# DUF7674 domain-containing protein: minibinder variants

Target, DUF7674 domain-containing protein: MISGKEALNEILTLFPQLSEEVEEDEGLLHLQIGTFSHLAQSFIDSGNSGEFSKVCSLFVKLFPSADSDLENALNVSFLEHLDFIDGKCNKSWAYEAMPREMRKAWDEMEEYNAKIHGPR

Starting binder: MPREKLERKLRKFHWLRRQVERYPAELARLLKEKGYGKGDKQYLRAQKQYNIFKDQEREVLPRIKKALKKVEEEEEEQ

In silico complex, binder last:
């Protein structure tokens, strides 16, 4: 199983620009994973398919082996924050670029939220 | 940059507040509109998530106080 600390080490190896912000939130896994999610969203918003592909590859490495705390953070602080529609442009290239396992996890989170809260 | 770090922490605190604020409505909706009881796993899952975000909100407050003190010390030295 992969812990939150181990996952953060891998995230910072791939995206060292996050180091200061992640270190400031030591012990607050959901804020740290949220920082990773915001970076991923910036790649989606700017059309940076190469960097988004790196995010996706890391996600599919971490998610299947995540311990319960990391799995929870990857669902509610990473996946839930990803937005593939900005109201004016459809960012379906990023949705379709997600590996199957990642896209399935995102779809399941969307389905749960729609069931409980109604459509976005 | 003590002020920039303080501002970043305040933005993250506001983000946590938004997460926390959504859960009372979700919990009420599960009971009243979806027919779940307080022992059902959907309700327990939402309650656990609410508590996790409330705990992180509580943990971030002393970090904001520390960051504010650093801003005050920096400004006093100038």
């Amino acid at each position: 199983m992969i812990s939150g600390k181990e996952a953060l080490n891998e995230i910072l190896t791939l995206f060292p620009q996050l180091s200061e912000e992640v270190e400031e939130d030591e012990g607050l896994l959901h804020l740290q994973i949220g920082t990773f999610s915001h970076l991923a969203q910036s790649f989606i918003d700017s059309g940076n398919s190469g960097e988004f592909s790196k995010v996706c590859s890391l996600f599919v490495k971490l998610f299947p082996s995540a311990d319960s705390d990391l799995e929870n953070a990857l669902n509610v602080s990473f996946l839930e924050h990803l937005d593939f529609i900005d109201g004016k442009c459809n960012k379906s290239w990023a949705y379709e670029a997600m590996p199957r396992e990642m896209r399935k996890a995102w779809d399941e989170m969307e389905e749960y939220n729609a069931k409980i809260h109604g459509p976005r | 940059m003590p002020r920039e770090k303080l501002e970043r922490k305040l933005r993250k605190f506001h983000w946590l507040r938004r997460q926390v604020e959504r859960y009372p409505a979700e919990l009420a909706r599960l009971l009243k509109e979806k027919g779940y009881g307080k022992g059902d796993k959907q309700y327990l899952r939402a309650q656990k998530q609410y508590n996790i975000f409330k705990d992180q909100e509580r943990e971030v407050l002393p970090r904001i106080k520390k960051a504010l003190k650093k801003v005050e010390e920096e400004e006093e030295e100038q």

Nothing here has been tested at the bench: the structures and the effects on binding are all model predictions.

## R22->H + K34->H

For the R22->H + K34->H variant, target affinity is predicted to be higher than that of the reference, here the starting binder. Both residues sit on the binder's helix 1. R22 forms a salt bridge with the target's E80; H22 gives that up and rests on the target's H117 instead. K34 makes a hydrogen bond to the backbone of the target's K115, and H34 keeps it while also packing against K115 and I116. The gain plausibly comes from H34 adding contact without losing its hydrogen bond, though the two edits are not separated. Both carry forward into the new reference.

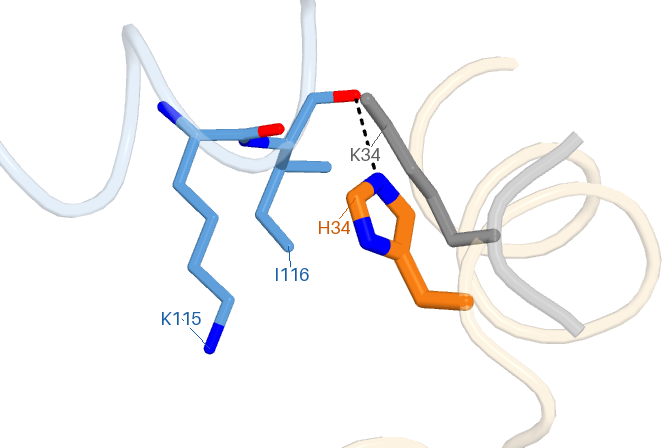
Close-up of K34->H with the target's K115 and I116; the old side chain is gray, the new one orange and the target's residues blue. The close-ups each come from a single predicted structure, whose polar contacts are dashed; only those that persist from model to model count as bonds in the text.

## K5->Y + K9->R + Y36->Q

The K5->Y + K9->R + Y36->Q variant is predicted to bind the target far less tightly than the reference, which stays in place. On helix 1, K5 pairs with the target's E20, while Y5 only packs against E24. R9 keeps the salt bridge of K9 to E24 and adds one to D25. Y36, in the loop between the helices, has only a marginal contact with K115, and Q36 has none that lasts. Farther along helix 1, the binder's E26 loses its contacts with Y112. Losing a positive charge at position 5, beside an acidic patch, probably hurts, but the three edits came together.

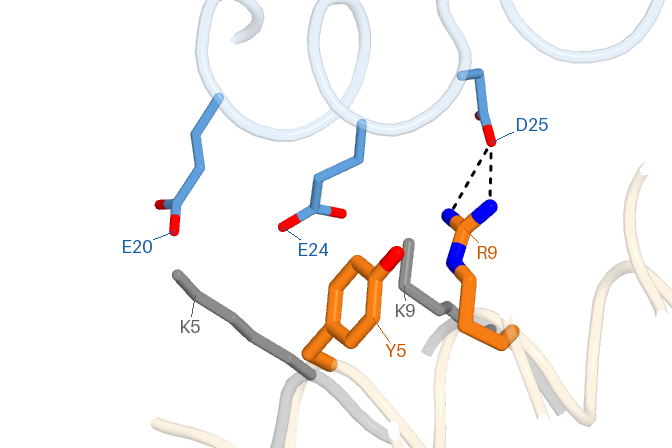
Close-up of K9->R and K5->Y with the target's E20, E24 and D25.

## E26->A + Q49->I + R63->K

E26->A + Q49->I + R63->K is predicted to weaken binding by a large margin, so the reference is unchanged. On helix 1, the binder's E26 hydrogen-bonds to the target's Y112 and packs on Y112 and H117; A26 touches only I116. On helix 2, Q49 bonds to N72 and packs on V76, and I49 keeps just the packing. R63 bonds to the backbone of the target's E24 and E26, whereas K63 only rests on L28. All three edits remove hydrogen bonds, which likely explains the drop, though not how it divides among them.

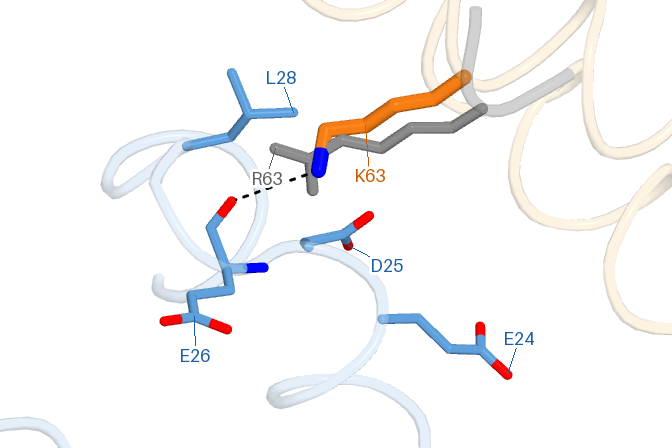
Close-up of R63->K with the target's E24, D25, E26 and L28.

## H22->N + R29->K + R63->L

H22->N + R29->K + R63->L leaves a far weaker binder, according to the model, and the reference stands. H22 packs on the target's H117, and N22 finds no lasting partner. R29, also on helix 1, packs on I116 and H117, but K29 scarcely reaches them. On helix 2, L63 loses the hydrogen bonds of R63 to the target's backbone and most of its packing on L28. K5 and K9 pick up extra contacts with the acidic patch, evidently without making up the loss. Leucine cannot hydrogen-bond through its side chain, a probable part of the problem.

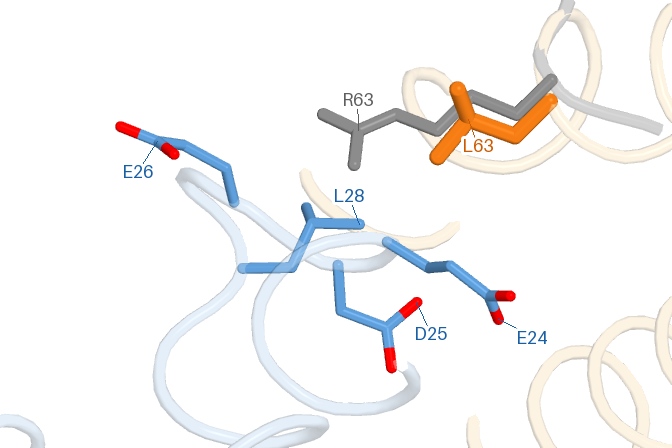
Close-up of R63->L with the target's E24, D25, E26 and L28.

## R45->L + I52->N

For R45->L + I52->N, predicted target affinity is lower than the reference's, and neither edit is kept. Both positions are on helix 2. Residue 45 has no steady target contact as arginine or as leucine. I52 packs on the target's H30, while N52 only grazes H30 and N72. K48 gains a hydrogen bond to S68, but the binder's E26 loses its packing on Y112 and H117. A polar amide is probably a poor replacement for a greasy side chain against H30.

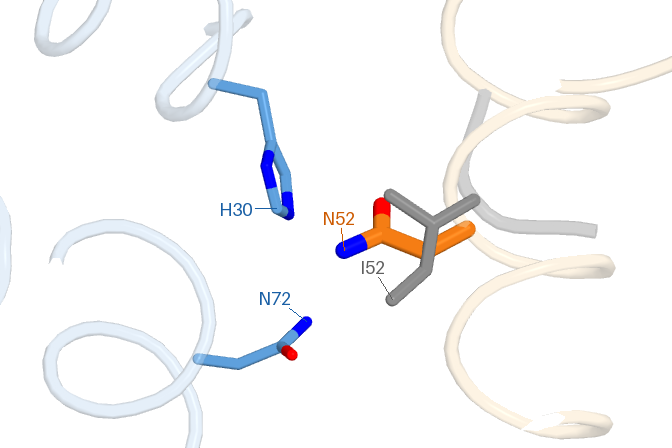
Close-up of I52->N with the target's H30 and N72.

## Q19->F + L30->P

The Q19->F + L30->P variant is expected to bind the target far less tightly than the reference, which remains as it was. Both edits fall on helix 1. Q19 has a slight contact with the target's H81, and L30 packs on I116. With F19 and P30 the model settles on no reliable pose, so new contacts cannot be read. Proline tends to break helices, and that is a likely cause here, although F19 is not ruled out.

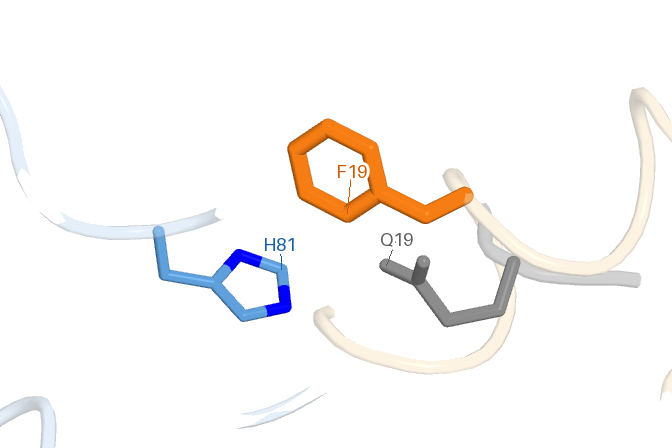
Close-up of Q19->F near the target's H81, with the variant laid onto the earlier design's pose.

## K5->R + R8->N + E26->M

K5->R + R8->N + E26->M is predicted to weaken binding greatly, and the reference does not change. All three are helix 1 residues. R5 keeps the salt bridge to the target's E20 and gains another to E24. R8 pairs with E24 and packs on E21; N8 stays on E21 but loses the salt bridge. The binder's E26 gives up its hydrogen bond to Y112, and M26 packs on I116 instead. Since R5 gains contacts, the loss more likely lies with the other two edits, where a charged side chain becomes neutral.

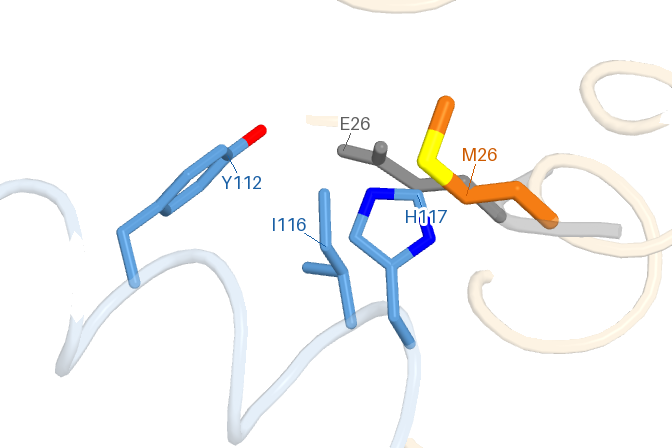
Close-up of E26->M with the target's Y112, I116 and H117.

## Q19->N + Q56->E

Q19->N + Q56->E leaves the binder a stronger one, by prediction, and this variant becomes the reference. On helix 1, Q19 barely reaches the target's H81, while the shorter N19 hydrogen-bonds to it. On helix 2, Q56 packs on L28 and H30. E56 keeps that packing and adds hydrogen bonds to the backbone of the target's L29, H30 and L31. W15 also gains packing on H30 and G34. The added polar contacts probably account for the gain, with the share of each edit unknown.

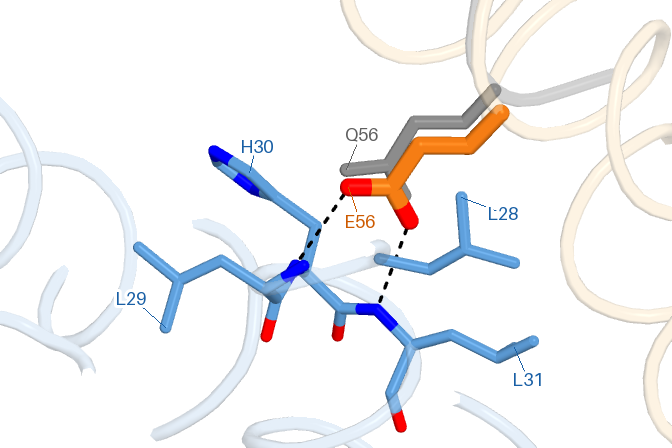
Close-up of Q56->E with the target's L28, L29, H30 and L31.

## R8->H + Q49->L + E59->S

For R8->H + Q49->L + E59->S, target affinity is predicted to be far lower than the reference's, so none of the edits is adopted. R8 on helix 1 pairs with the target's E24 and packs on E21. On helix 2, Q49 bonds to N72 and packs on V76, and E59 packs on L28. The variant yields no trustworthy pose, which leaves its contacts unknown. Swapping arginine for a weakly charged histidine beside acidic residues may contribute, but the edits cannot be told apart.

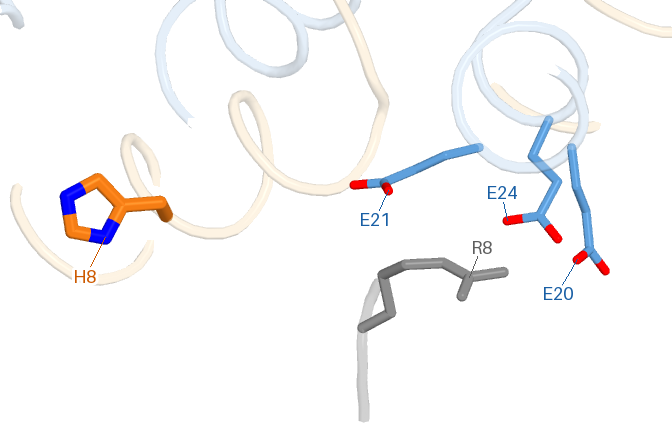
Close-up of R8->H with the target's E20, E21 and E24, with the variant laid onto the earlier design's pose.

## K5->N + R8->F

The K5->N + R8->F variant is predicted to bind the target much less tightly than the reference, which is retained. K5 and R8, near the start of helix 1, make salt bridges to the target's E20 and E24. N5 only brushes E21 and E24, and F8 turns to T35 and H38. At the other end of the helix, H34 loses its hydrogen bond to the backbone of K115. Two positive charges leave an acidic patch at once, which is the likely reason for the drop.

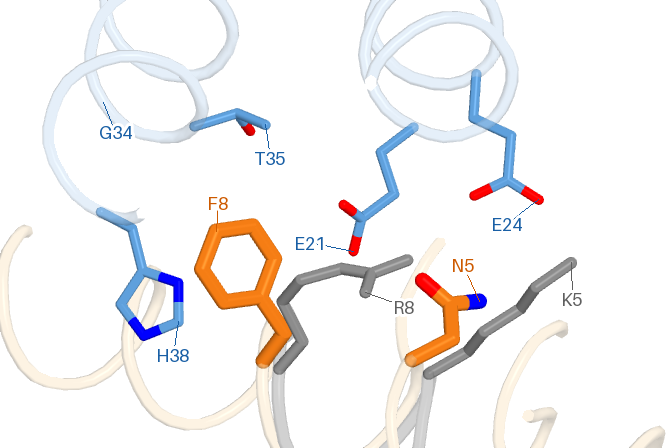
Close-up of R8->F and K5->N with the target's E21, E24, G34, T35 and H38, with the old binder laid onto the new pose.

## W15->F + H22->F

W15->F + H22->F is predicted to weaken binding severely, and the reference is kept. W15, on helix 1, packs on the target's H30, L31, G34 and H81; F15 keeps only L31 and H81. F22 packs on H117 just as H22 does. N19 loses its hydrogen bond to H81, and the binder's E26 loses its contacts with Y112. The smaller ring at position 15 probably covers too little of the target, though F22 may also play a part that its contacts do not show.

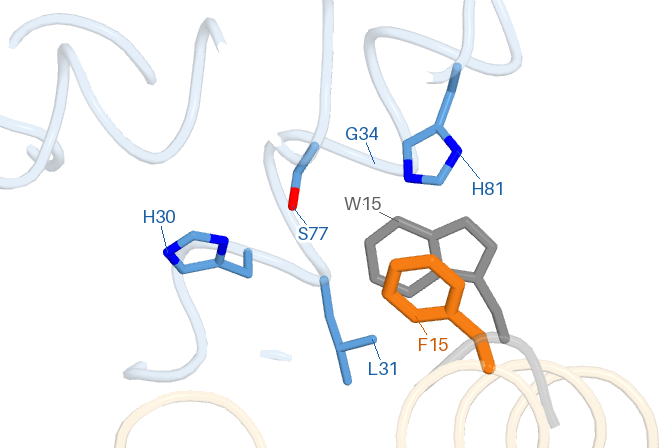
Close-up of W15->F with the target's H30, L31, G34, S77 and H81.

## K12->V + H34->E

K12->V + H34->E leaves a far weaker binder in the model's view, and neither edit goes forward. K12, on helix 1, forms salt bridges with the target's E21 and D25, hydrogen-bonds to T35 and packs on L31. H34 bonds to the backbone of K115 and packs on K115 and I116. With V12 and E34 in place, the predicted pose is too uncertain to show what replaces these contacts. Valine has neither charge nor a polar group in its side chain, so the loss at position 12 is a reasonable suspect.

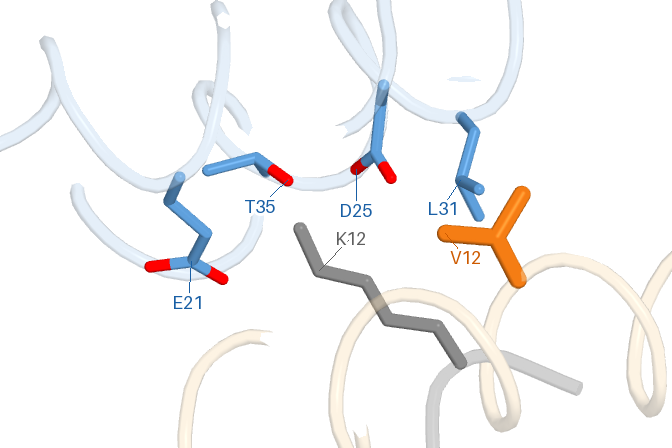
Close-up of K12->V with the target's E21, D25, L31 and T35, with the variant laid onto the earlier design's pose.

## Q49->S + E56->Q

For Q49->S + E56->Q, predicted target affinity is similar to the reference's, and the reference stays. Both edits are on helix 2. S49 keeps the hydrogen bond to the target's N72 but loses the packing on V76. Q56 keeps its packing on L28 and H30 and its hydrogen bonds to the backbone of H30 and L31, losing only the one to L29. K48 gains a salt bridge with D69. Most of the polar contacts survive, which probably explains why so little changes.

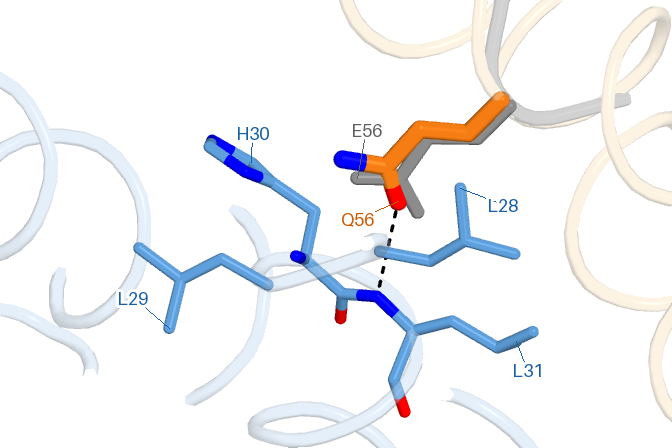
Close-up of E56->Q with the target's L28, L29, H30 and L31.

## R29->T + R63->Y

The R29->T + R63->Y variant is predicted to bind the target far less tightly than the reference, and it is set aside. R29, on helix 1, packs on the target's I116 and H117 and hydrogen-bonds to H117. R63, on helix 2, bonds to the backbone of the target's E24 and E26 and packs on L28. No dependable pose emerges for T29 and Y63, so their contacts stay unknown. Two long, charged side chains disappear together, and either loss could matter.

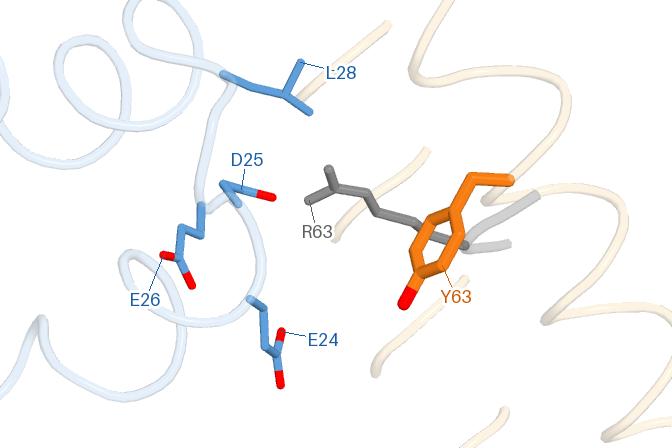
Close-up of R63->Y with the target's E24, D25, E26 and L28.

## E26->Y + R29->A

E26->Y + R29->A is predicted to weaken binding by a wide margin, leaving the reference as it is. Both sit on helix 1. Y26 still packs on the target's Y112 and now on I116, but the hydrogen bond to Y112 is gone. A29 has no steady contact where R29 packs on I116 and H117 and bonds to H117. New salt bridges from K5, R8 and K48 do not rescue the prediction. Alanine is probably too short to replace arginine here, while the cost of Y26 remains open.

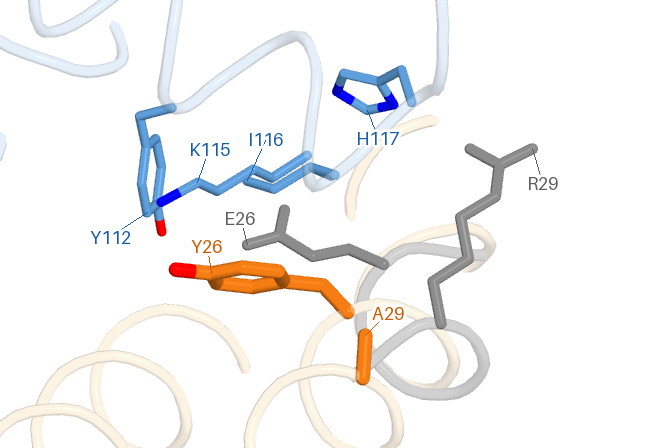
Close-up of E26->Y and R29->A with the target's Y112, K115, I116 and H117.

## L16->H + E26->N + I52->V

L16->H + E26->N + I52->V leaves a much weaker binder, the model predicts, and the reference holds. On helix 1, L16 packs on the target's L31, and the binder's E26 bonds to Y112 and packs on Y112 and H117. On helix 2, I52 packs on H30. The model gives no pose firm enough to compare. I52->V is the mildest change, so the more polar H16 and the uncharged N26 are likelier causes, but this remains a guess.

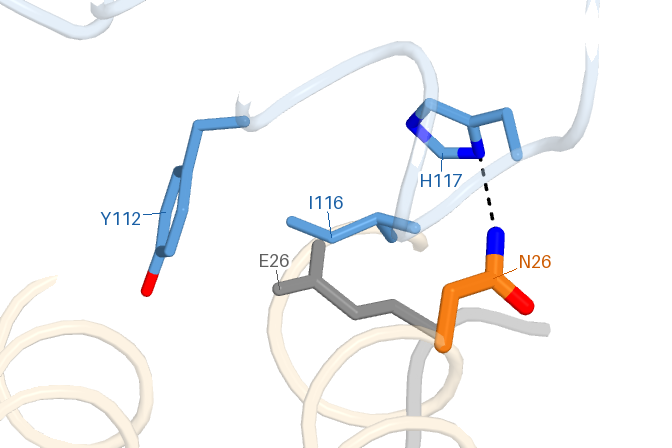
Close-up of E26->N with the target's Y112, I116 and H117.

## A25->L + R45->Q + Q49->N

For A25->L + R45->Q + Q49->N, target affinity is predicted to be higher than the reference's, and all three edits carry forward. On helix 1, residue 25 has no steady target contact before or after, so the contacts do not show what L25 does. On helix 2, R45 barely touches the target's N72 and V76, while Q45 hydrogen-bonds to N72. N49 keeps both the hydrogen bond of Q49 to N72 and its packing on V76. The new bond from Q45 is the likeliest visible source of the gain.

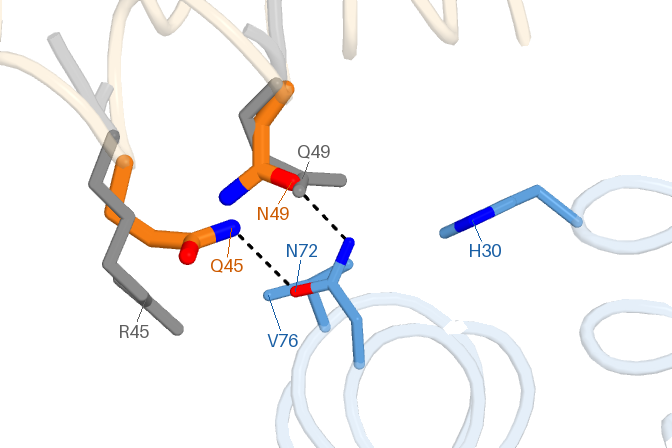
Close-up of Q49->N and R45->Q with the target's H30, N72 and V76.

## Y23->H + R29->L

The Y23->H + R29->L variant is predicted to bind the target far less tightly than the reference, which remains the best design. Y23, on helix 1, only skims the target's V76 and E80, and H23 has no steady contact. L29 loses the packing of R29 on I116 and H117 and its hydrogen bond to H117. The whole pose shifts: R8 drops its salt bridge with E24, and K12 drops its own with D25. Losing the charged, polar end of R29 probably contributes, but Y23->H is not excluded.

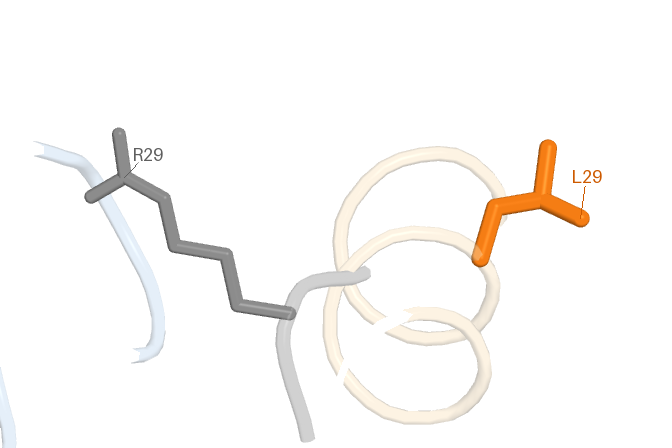
Close-up of R29->L, with the old binder laid onto the new pose and no target residue close enough to be drawn.

## Best design

The best design is the A25->L + R45->Q + Q49->N variant, which also carries R22->H, K34->H, Q19->N and Q56->E. It is predicted to bind far more tightly than the starting binder.

Final binder: MPREKLERKLRKFHWLRRNVEHYPLELARLLKEHGYGKGDKQYLQAQKNYNIFKDEEREVLPRIKKALKKVEEEEEEQ

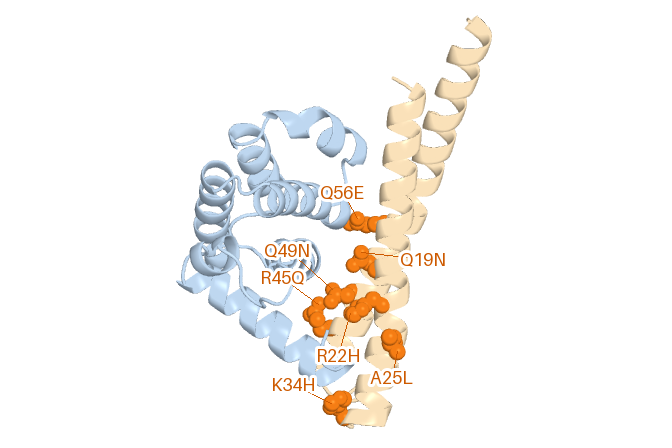
The whole final complex, with the target in pale blue, the binder in pale orange and the side chains that differ from the start as orange spheres.

## What this target wants from a binder

The predictions favor a positively charged start to helix 1. K5, R8, K9 and K12 face the target's E20, E21, E24 and D25, and variants that remove charge at 5, 8 or 12 all fare far worse, though always alongside other edits. Arginine at 5 or 9 keeps the salt bridges, so its own effect is unresolved.

Midway along helix 1, a large aromatic at 15 and a leucine at 16 suit the surface around L31. Asparagine at 19 can bond to H81. Toward the helix's end, the predictions favor E26 and R29 against Y112, I116 and H117: four replacements at each position all come with large losses, none tested alone. Histidine at 22 and 34 belongs to a favorable pair, and proline at 30 is best avoided.

On helix 2, the neighborhood of N72 favors small or medium polar side chains: asparagine, glutamine or serine at 49, and glutamine at 45. I52 should stay greasy against H30. Glutamate at 56 reaches the backbone of L29 to L31, and glutamine appears nearly as good. R63 bonds to the backbone of the target's E24 and E26, and lysine, leucine and tyrosine there all appear in much weaker variants.

The main things to avoid are neutral side chains facing the acidic patch, greasy ones in place of R29 or R63, and the loss of several polar contacts at once. Because every variant combines edits, these remain predicted preferences, and single edits would be needed to assign each effect.